Residue changes in a minibinder against a Pseudoalteromonas YaeQ family protein

The target is a YaeQ family protein from Pseudoalteromonas, and the binder is an 81-residue minibinder.

Target sequence: MNKPFVFKARIKVADLFHHSHHEEAFTTAMLAKESSEHFAMKLLGICALSYDKPAKWSKVAKKYWPDVWLEDDNEQVEVALFIGALEVDEIIKYEKLYAKVVVLCIDGEHWFEERRAQLQFIESFSVFNIPSSFITELCEMLTRSLHWDVIFETSAISVTDGEHYIRAQVTKLI

Starting binder sequence: MDRTFEELKDYFVSLGGDEEIFEFIYSKAVDEVERTGKPSVAFLFAKILLEANDRSSNLSNAERSKIVDLIIRLVSNARKQ

Predicted complex (target, then binder):
Amino acid sequence: MNKPFVFKARIKVADLFHHSHHEEAFTTAMLAKESSEHFAMKLLGICALSYDKPAKWSKVAKKYWPDVWLEDDNEQVEVALFIGALEVDEIIKYEKLYAKVVVLCIDGEHWFEERRAQLQFIESFSVFNIPSSFITELCEMLTRSLHWDVIFETSAISVTDGEHYIRAQVTKLI
Amino acid sequence: MDRTFEELKDYFVSLGGDEEIFEFIYSKAVDEVERTGKPSVAFLFAKILLEANDRSSNLSNAERSKIVDLIIRLVSNARKQ
């Protein structure tokens, strides 16, 4: 997978948890070693964090940098979002670097339960779990010129492109 | 209410929904916004309709997609509180 896949995205978001709405319109590419699943999760992360102001995301692979983030008024990372299961020592390090850390994982319940005792005392830290079946279907909705409608609820995500409709429960593990 | 709300009501009824129940839920959302000042009527109503969309067993993906589109239009036209 050495060819960049460039996507022109127009995504309308209703965030029923934050009581906001926004539209994301951008062109971005999958990173050189980025899976479709990671990229789809990144699109969801961009939509989820942009509820009040535009989120930023990684356009190049950068070690220890969040996949998606919000900046405060001083251009400092206020919320850092990471995709995938991280090591505990990485999470502890990120909590010292960033005011709030969010992890989005796919089928990560087992990974989290093994680490709950170590992670449960970390303040300003959240882990959300998304079923792999939902991400697999979402990847099938990735097109070079995509138009999604996304609804965030407290414990669910719904996505449609006008022909396909998918919905899954999203579990906040902490 | 705007055209998006009336369109959503008409669609709900066309799927066999009860117009009086739809309007009752809307009125409760209005009362809650007036009582608390949060959130807008459109967002409370959108939560209820999306839950009903999810619970309905007879809707096609295209029909569910139309309900989502109308919900997005509803909240996009709402006044923020």
């Amino acid at each position: 997978m050495n060819k960049p896949f460039v996507f022109k995205a127009r995504i309308k978001v209703a965030d029923l948890f934050h009581h906001s709405h926004h539209e994301e319109a951008f062109t971005t590419a999958m990173l050189a070693k980025e899976s479709s699943e990671h990229f789809a999760m990144k699109l969801l992360g961009i939509c989820a964090l942009s509820y009040d102001k535009p989120a930023k995301w990684s356009k190049v692979a950068k070690k220890y940098w969040p996949d998606v983030w919000l900046e405060d008024d001083n251009e400092q990372v206020e919320v850092a979002l990471f995709i995938g299961a991280l090591e505990v020592d990485e999470i502890i390090k990120y909590e010292k670097l960033y005011a709030k850390v969010v992890v989005l994982c796919i089928d990560g319940e087992h990974w989290f339960e093994e680490r709950r005792a170590q992670l449960q005392f970390i303040e300003s830290f959240s882990v959300f779990n998304i079923p792999s079946s939902f991400i697999t279907e979402l990847c099938e909705m990735l097109t070079r010129s995509l138009h999604w409608d996304v609804i965030f609820e407290t414990s669910a995500i719904s996505v449609t492109d006008g022909e396909h409709y998918i919905r899954a429960q999203v579990t906040k593990l902490i | 209410m705007d055209r998006t709300f009336e369109e959503l009501k008409d669609y709900f009824v066309s799927l066999g929904g009860d117009e009086e129940i739809f309007e009752f839920i809307y009125s409760k959302a209005v009362d809650e916004v007036e009582r608390t000042g949060k959130p807008s009527v459109a967002f409370l109503f959108a939560k209820i309709l999306l839950e009903a969309n999810d619970r309905s067993s007879n809707l096609s993906n295209a029909e569910r997609s139309k309900i989502v589109d109308l919900i997005i239009r509803l909240v996009s036209n709402a006044r923020k509180q």

Every structure and every binding outcome below is inferred by computation; nothing here has been measured.

1. The first mutant carries three mutations in the binder: tyrosine 11 to leucine, serine 40 to aspartate and aspartate 69 to threonine. Computed binding is essentially unchanged, and the starting design stays the current lead. Residue 11, in the first helix, has no steady target contact before or after. Asp40, in a loop, only grazes the target's His19. The clearest change is in the fourth helix, where Asp69 sits close to the target's Asp149, two like charges together. Thr69 instead hydrogen-bonds to Asp149, which plausibly removes a repulsion, though no net gain shows here.

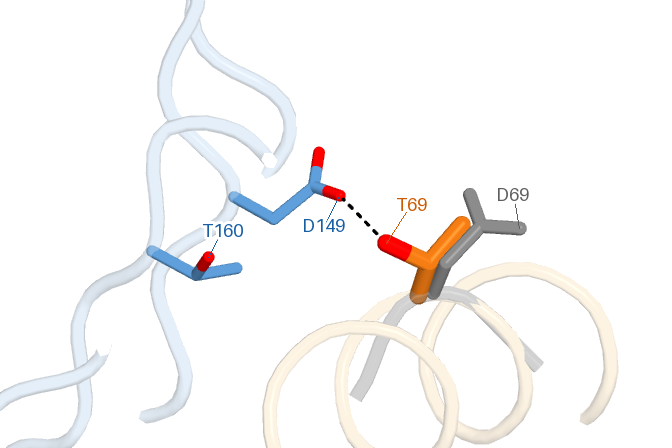
Aspartate 69 to threonine near the target's Asp149 and Thr160, with the old side chain gray, the new one orange and the target's residues blue. These views use one predicted model apiece and draw its polar contacts as dashes; a bond that most other predictions lack is treated as absent in the text.

2. The next mutant combines asparagine 53 to leucine, aspartate 54 to tyrosine, alanine 62 to asparagine and valine 75 to histidine. It is predicted to bind much worse, so the starting design remains the current lead. Before the change, Asp54 in the third helix forms a salt bridge with the target's Arg167, and Val75 in the fourth helix rests against Ala14. Asn53 and Ala62 make only marginal contacts. The mutant has no reliably predicted placement on the target, so its new contacts cannot be read. Losing the charge that pairs with Arg167 may contribute, but the four mutations are not separated.

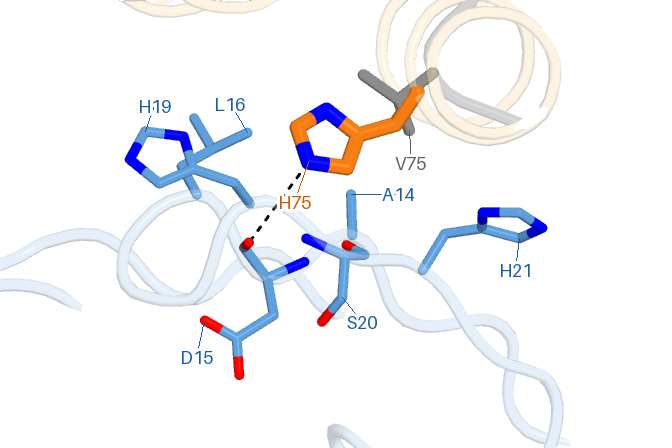
Valine 75 to histidine, shown with the target's Ala14, Asp15, Leu16, His19, Ser20 and His21.

3. This mutant has alanine 62 to lysine, aspartate 69 to threonine and isoleucine 72 to valine, all in the fourth helix. It is predicted to bind better and becomes the current lead, carrying all three mutations forward. Ala62 merely skims Gly162 and Glu163 of the target, whereas Lys62 forms a salt bridge with Glu163. Thr69 replaces the like charge beside Asp149 with a hydrogen bond and close contact. Val72 keeps Ile72's contacts with Lys12 and Asp149 and adds Ala14 and Ile151. A better charge match with the acidic Glu163 and Asp149 is a likely reason, though the share of each mutation is unknown.

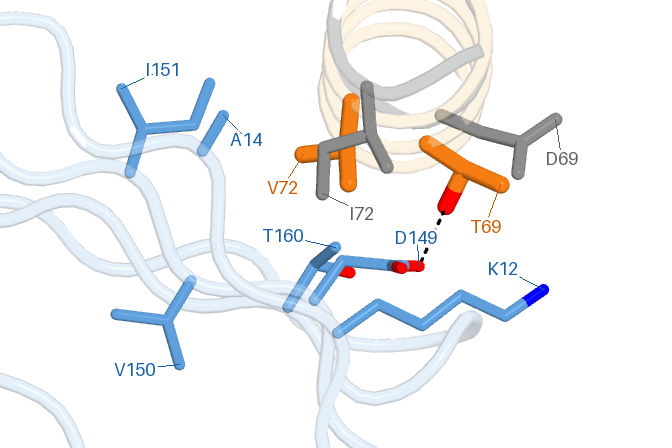
Isoleucine 72 to valine and aspartate 69 to threonine, with the target's Lys12, Ala14, Asp149, Val150, Ile151 and Thr160.

4. Here leucine 50 becomes glutamate, aspartate 54 becomes proline and arginine 79 becomes tyrosine. Computed binding goes down sharply, and the current lead is kept. Leu50, in the third helix, lies against the target's Ile151 and Glu153. Glu50 still touches both and gains a hydrogen bond to Ser158 and a salt bridge with Arg167, but it also brings a negative charge close to Glu153. Pro54 touches Arg167 without the salt bridge Asp54 made. Residue 79 has the same slight contact with His21 either way. Placing a charge where a nonpolar side chain met Ile151 is a plausible cost, not an isolated one.

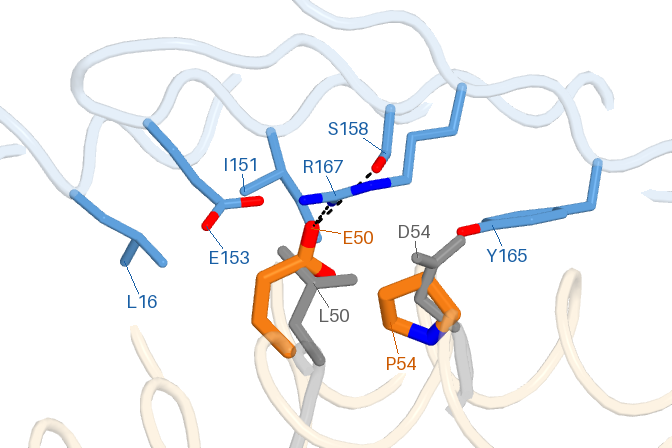
Leucine 50 to glutamate and aspartate 54 to proline, with the target's Leu16, Ile151, Glu153, Ser158, Tyr165 and Arg167.

5. Four mutations come together: leucine 50 to tyrosine, serine 65 to tyrosine, threonine 69 to histidine and valine 75 to phenylalanine. The mutant is predicted to bind far worse than the current lead, which stands. In that lead, Leu50 meets Ile151 and Glu153, Ser65 hydrogen-bonds to Thr160 and to the backbone of His164 and Tyr165, Thr69 bonds to Asp149, and Val75 touches Ala14 and His21. No dependable binding arrangement is predicted for the mutant, so none of the replacements can be assigned contacts. All four side chains are larger than those they replace, and crowding is a reasonable suspicion.

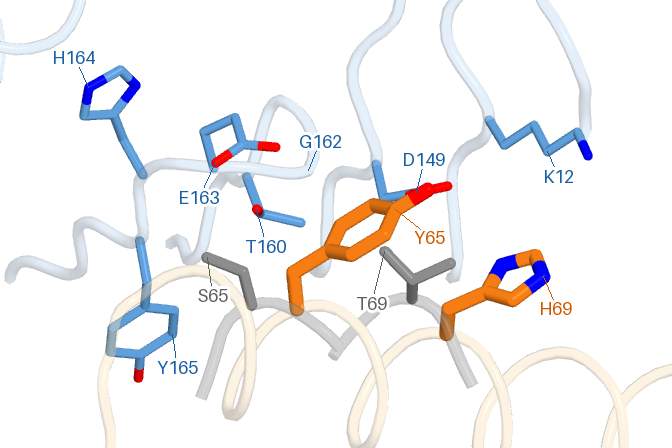
Serine 65 to tyrosine and threonine 69 to histidine, laid onto the earlier design's pose beside the target's Lys12, Asp149, Thr160, Gly162, Glu163, His164 and Tyr165.

6. Serine 40 changes to aspartate, asparagine 53 to methionine, serine 65 to alanine and valine 68 to threonine. Computed binding goes up, and this mutant, with all four mutations, is the new current lead. Met53, in the third helix, now lies against the target's Tyr165, which Asn53 only brushed; a larger, less polar side chain suits that aromatic ring and may help. In the fourth helix, Ala65 gives up Ser65's hydrogen bonds and keeps only light contacts, while Thr68 retains Val68's contacts with Ile151, Thr160 and Tyr165. Asp40 just reaches His19. Which mutation matters most is unresolved.

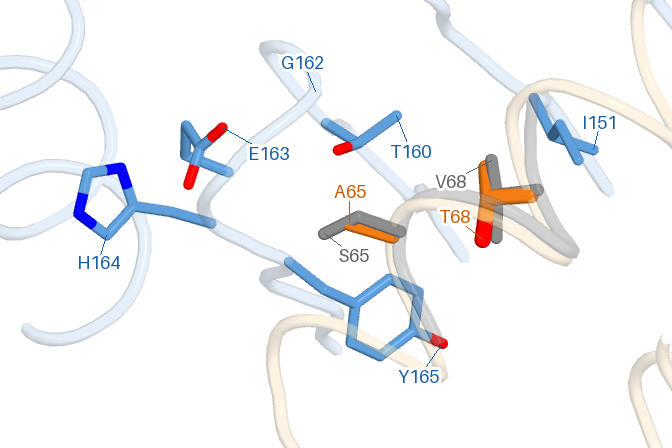
Serine 65 to alanine and valine 68 to threonine, with the target's Ile151, Thr160, Gly162, Glu163, His164 and Tyr165.

7. This mutant pairs phenylalanine 24 to arginine with aspartate 54 to leucine. It is predicted to bind better, and both mutations pass into the new current lead. Residue 24, in the second helix, has no steady target contact in either form. Leu54 still touches the target's Arg167 but cannot keep Asp54's salt bridge. Elsewhere, the backbones of Ser76 and Ala78 gain hydrogen bonds to His21, and Lys80 comes to rest on it, while Phe43 and Asn61 lose some contacts. The new contacts around His21 may offset the lost salt bridge, but they do not show how either mutation would cause the gain.

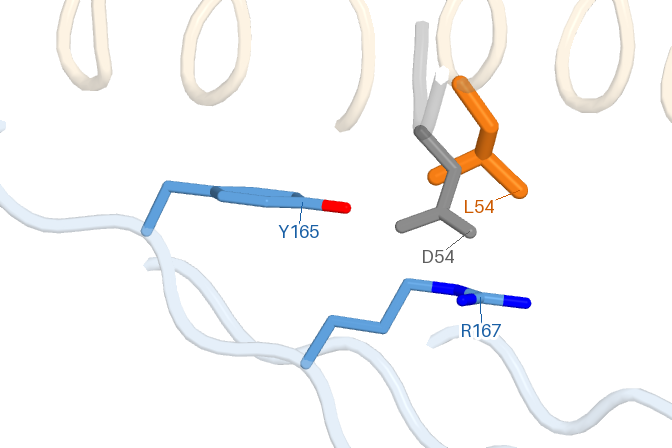
Aspartate 54 to leucine, with the target's Tyr165 and Arg167.

8. The mutations are glutamate 20 to glycine, serine 60 to threonine and asparagine 77 to glutamate. This mutant is predicted to bind worse, and the current lead is unchanged. None of the three positions has a steady target contact before or after. The differences appear around the target's His21: Ser76 now reaches it with its side chain, but the backbone hydrogen bonds from Ser76 and Ala78 disappear, as does Lys80's contact. That loss fits the decline, though the contacts do not reveal which mutation triggers it.

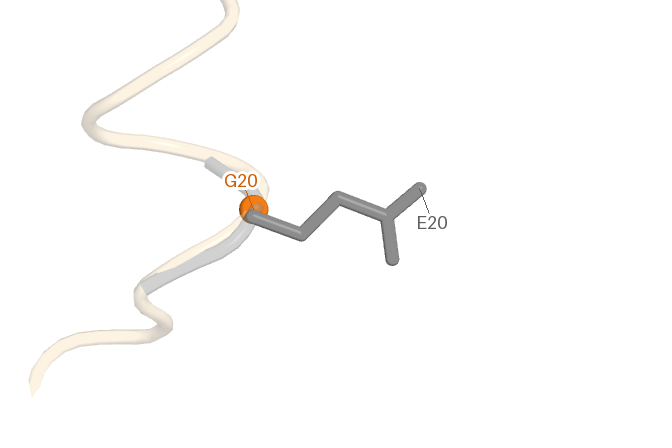
Glutamate 20 to glycine, a position with no target residue close enough to be drawn.

9. Leucine 54 becomes phenylalanine, alanine 65 becomes valine and serine 76 becomes threonine. Computed binding goes down, leaving the current lead in place. Phe54 touches the target's Tyr165 as well as Arg167, and Val65 presses more firmly on Gly162, His164 and Tyr165. Asn61 also gains hydrogen bonds to the backbone of Glu163 and Tyr165. Against this, Thr76 contacts His21 without Ser76's backbone hydrogen bond, Ala78 and Lys80 lose their hold on His21, and Thr69 loses its close contact with Asp149. The bulkier side chains may shift the helix slightly, trading good contacts for others.

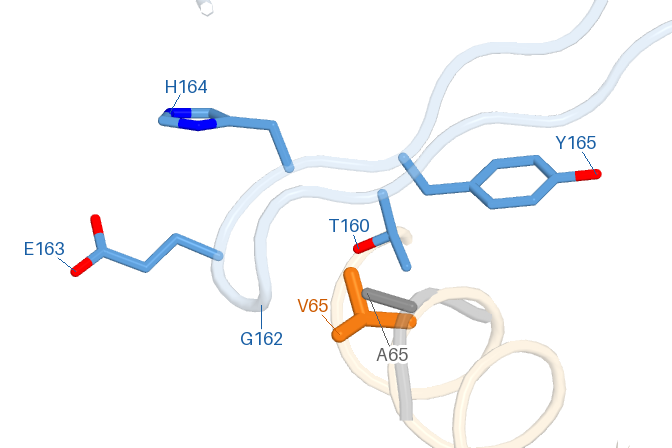
Alanine 65 to valine, with the target's Thr160, Gly162, Glu163, His164 and Tyr165.

10. The next set is asparagine 61 to glutamine, threonine 69 to serine, alanine 78 to isoleucine and glutamine 81 to phenylalanine. The mutant is predicted to bind worse than the current lead, which is retained. Gln61 gains contact with the target's Tyr165 and a hydrogen bond to its backbone. Ser69 keeps the hydrogen bond to Asp149 but not Thr69's closer contact, and Ile78 keeps its backbone hydrogen bond to His21. Phe81, at the end of the chain, has no steady contact, whereas Gln81 shares a backbone-to-backbone hydrogen bond with His19. Asp40 now bonds to His19, but Pro39 leaves it. The lost anchoring at residue 81 may outweigh these gains.

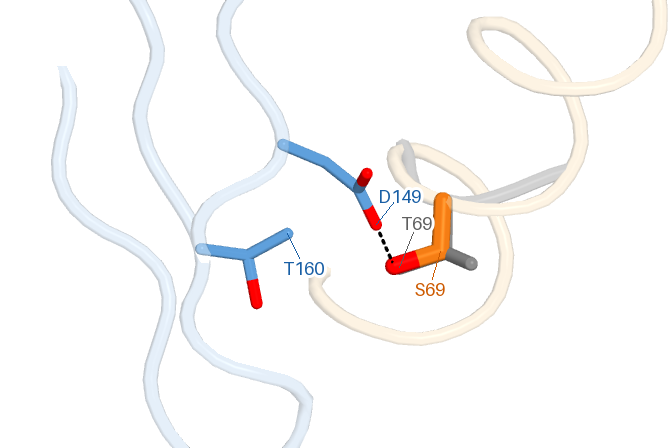
Threonine 69 to serine, with the target's Asp149 and Thr160.

11. Three fourth-helix mutations are made: threonine 69 to phenylalanine, valine 72 to methionine and valine 75 to threonine. Computed binding falls, and the current lead holds. Met72 reaches more of the target than Val72 does, adding Val13, Ala14, His21 and Val150. Thr75 keeps contact with Ala14 and His21 and gains a hydrogen bond to His21. Phe69, however, only skirts Asp149. Its side chain cannot hydrogen-bond as Thr69's does, a likely part of the loss. The backbone bond from Ala78 to His21 and Lys80's contact there also vanish, so more contacts overall do not mean better predicted binding.

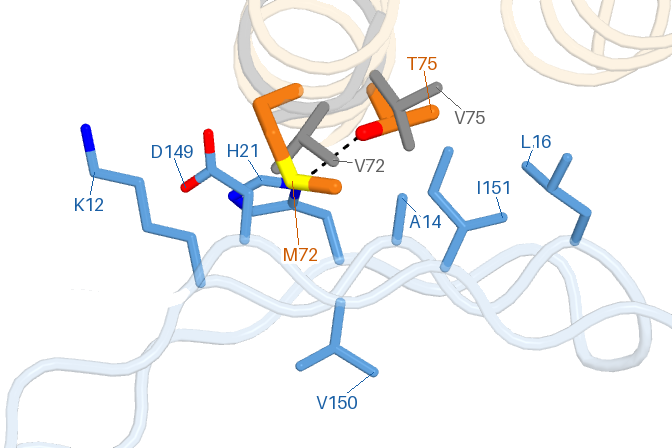
Valine 72 to methionine and valine 75 to threonine, with the target's Lys12, Ala14, Leu16, His21, Asp149, Val150 and Ile151.

12. Arginine 64 and glutamine 81 both change to valine. Computed binding stays about level, and the current lead is not replaced. Val64, in the fourth helix, still rests on the target's Tyr165, as Arg64 does. Val81 keeps its contact with His19 but not the backbone hydrogen bond. Leu54 gains contact with Tyr165, while Glu51 comes near the like-charged Glu153. The arginine's charge does not seem essential beside Tyr165, although small opposing effects could be cancelling.

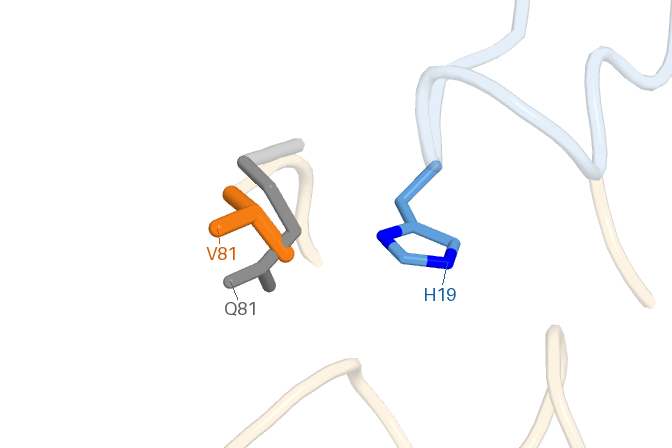
Glutamine 81 to valine, with the target's His19.

13. Methionine 53 becomes arginine and arginine 64 becomes leucine. The mutant is predicted to bind worse, so the current lead remains. Arg53 has no steady contact, whereas Met53 lies against the target's Tyr165. Leu64 keeps Arg64's contact with that same tyrosine. Lys47, Asn61 and Ser76 gain side-chain contacts, but Pro39 leaves His19, Leu54 leaves Arg167, and Ser76 loses its backbone bond to His21. Replacing a nonpolar side chain with a charged one beside Tyr165 is the likelier problem, though residue 64 changes too.

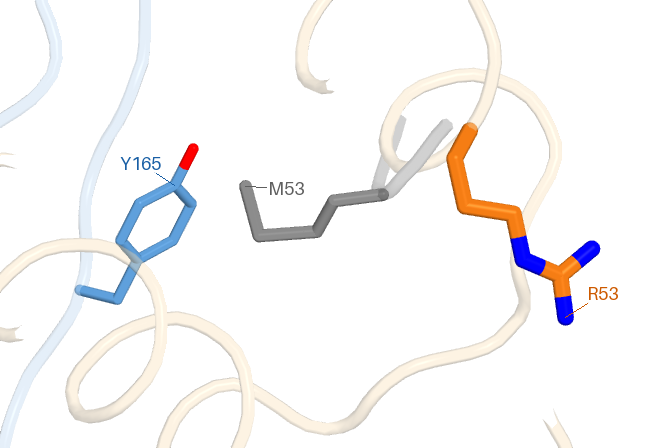
Methionine 53 to arginine, with the target's Tyr165.

14. Alanine 65 and threonine 69, both in the fourth helix, change to aspartate. Computed binding drops steeply, and the current lead is kept. Ala65 lies lightly among the target's Thr160, Gly162, His164 and Tyr165, while Thr69 hydrogen-bonds to Asp149. The mutant's position on the target is not predicted with confidence, so its actual contacts are unknown. Two added negative charges near Asp149 and Glu163 would plausibly be repelled. Asp69 is also present in the starting design, which does have a readable interface, so that residue alone need not explain the collapse.

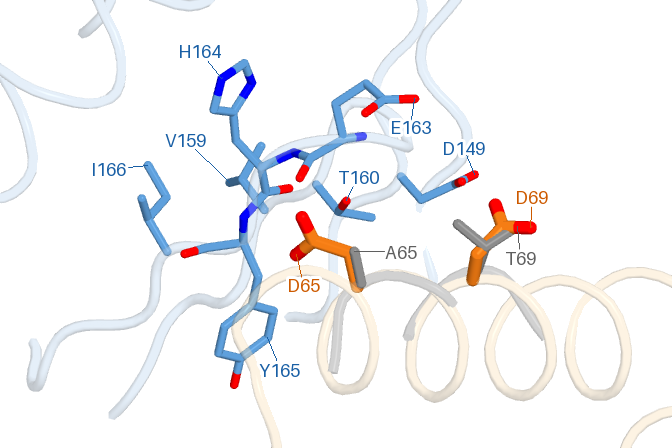
Alanine 65 to aspartate and threonine 69 to aspartate, laid onto the earlier design's pose beside the target's Asp149, Val159, Thr160, Glu163, His164, Tyr165 and Ile166.

15. This mutant has leucine 50 to methionine, arginine 64 to lysine and alanine 65 to methionine. It is predicted to bind much worse, and the current lead stands. Met50 still meets the target's Ile151 and Glu153, and Lys64 still meets Tyr165. Met65 makes fuller contact with Thr160, Gly162 and Glu163 than Ala65 does. Meanwhile Thr68 loses Tyr165, Thr69 loses its close contact with Asp149, and Pro39 loses His19. The long side chain at 65 may displace its neighbours, but the contacts alone do not account for so large a fall.

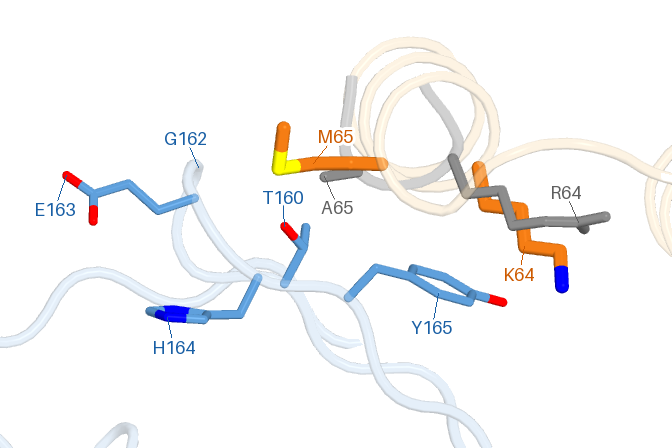
Alanine 65 to methionine and arginine 64 to lysine, with the target's Thr160, Gly162, Glu163, His164 and Tyr165.

16. Leucine 54 changes to isoleucine, alanine 65 to aspartate and alanine 78 to proline. Computed binding goes down by a wide margin, and the current lead is not displaced. Ile54 keeps the contact with the target's Arg167. Asp65 hydrogen-bonds to Thr160 and to the backbone of Gly162 and Glu163, yet it also lies near the like-charged Asp161. Pro78 has no steady contact, and the backbone bonds of Ala78 and Ser76 to His21 are gone, along with Lys80's contact. Charge repulsion at residue 65 may contribute, but the lost contacts at His21 cannot be separated from it.

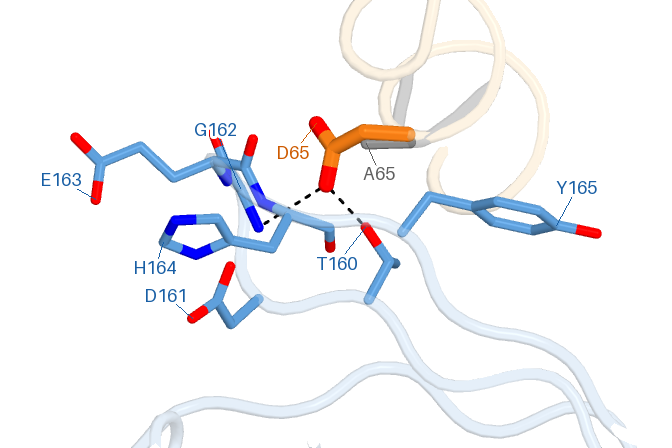
Alanine 65 to aspartate, with the target's Thr160, Asp161, Gly162, Glu163, His164 and Tyr165.

The best design overall is the mutant from paragraph 7, which is predicted to bind far better than the starting design. It combines arginine 24, aspartate 40, methionine 53, leucine 54, lysine 62, alanine 65, threonine 68, threonine 69 and valine 72.

Final binder sequence: MDRTFEELKDYFVSLGGDEEIFERIYSKAVDEVERTGKPDVAFLFAKILLEAMLRSSNLSNKERAKITTLIVRLVSNARKQ

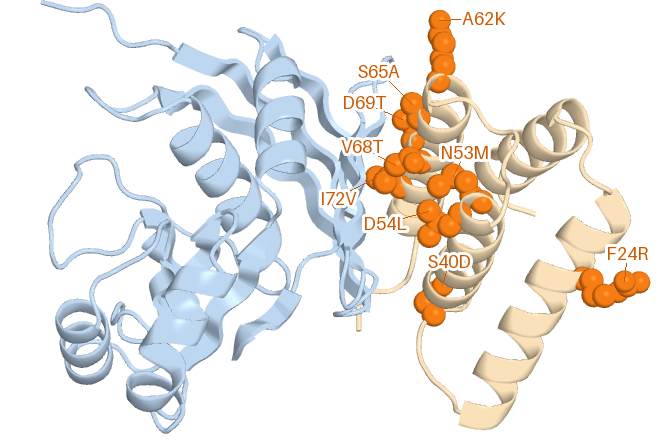
The whole final complex, with the target pale blue, the binder pale orange and the side chains that differ from the start shown as orange spheres.

What this target wants, as the predictions favor it, is a third and fourth helix that are mostly nonpolar at the center and matched in charge at the edges. In the third helix, Leu50 faces the target's Ile151 and Glu153, and every mutant that changes it does much worse, always with other mutations present. Methionine is favored at 53, beside Tyr165, over arginine. Leucine is favored at 54, even without a salt bridge to Arg167, for reasons the contacts leave open.

In the fourth helix, lysine at 62 suits Glu163, and threonine at 69 suits Asp149 through a hydrogen bond without a negative charge. Residue 65 seems to want a small side chain: mutants with valine, methionine, tyrosine or aspartate there all fare worse, though never as single changes. Valine is the favored choice at 72 and 75, and threonine is accepted at 68. Residue 64 tolerates valine in place of arginine against Tyr165.

The end of the chain deserves equal care. Backbone hydrogen bonds from Ser76 and Ala78 to His21, and contact between residue 81 and His19, recur in the best design, and several weaker mutants lose some of them. The predictions advise against adding negative charge near Asp149, Glu153, Asp161 or Glu163, against bulk at 65, and against judging a mutation by the number of contacts it gains. Since most mutations were tried in groups, these preferences are best tested one at a time.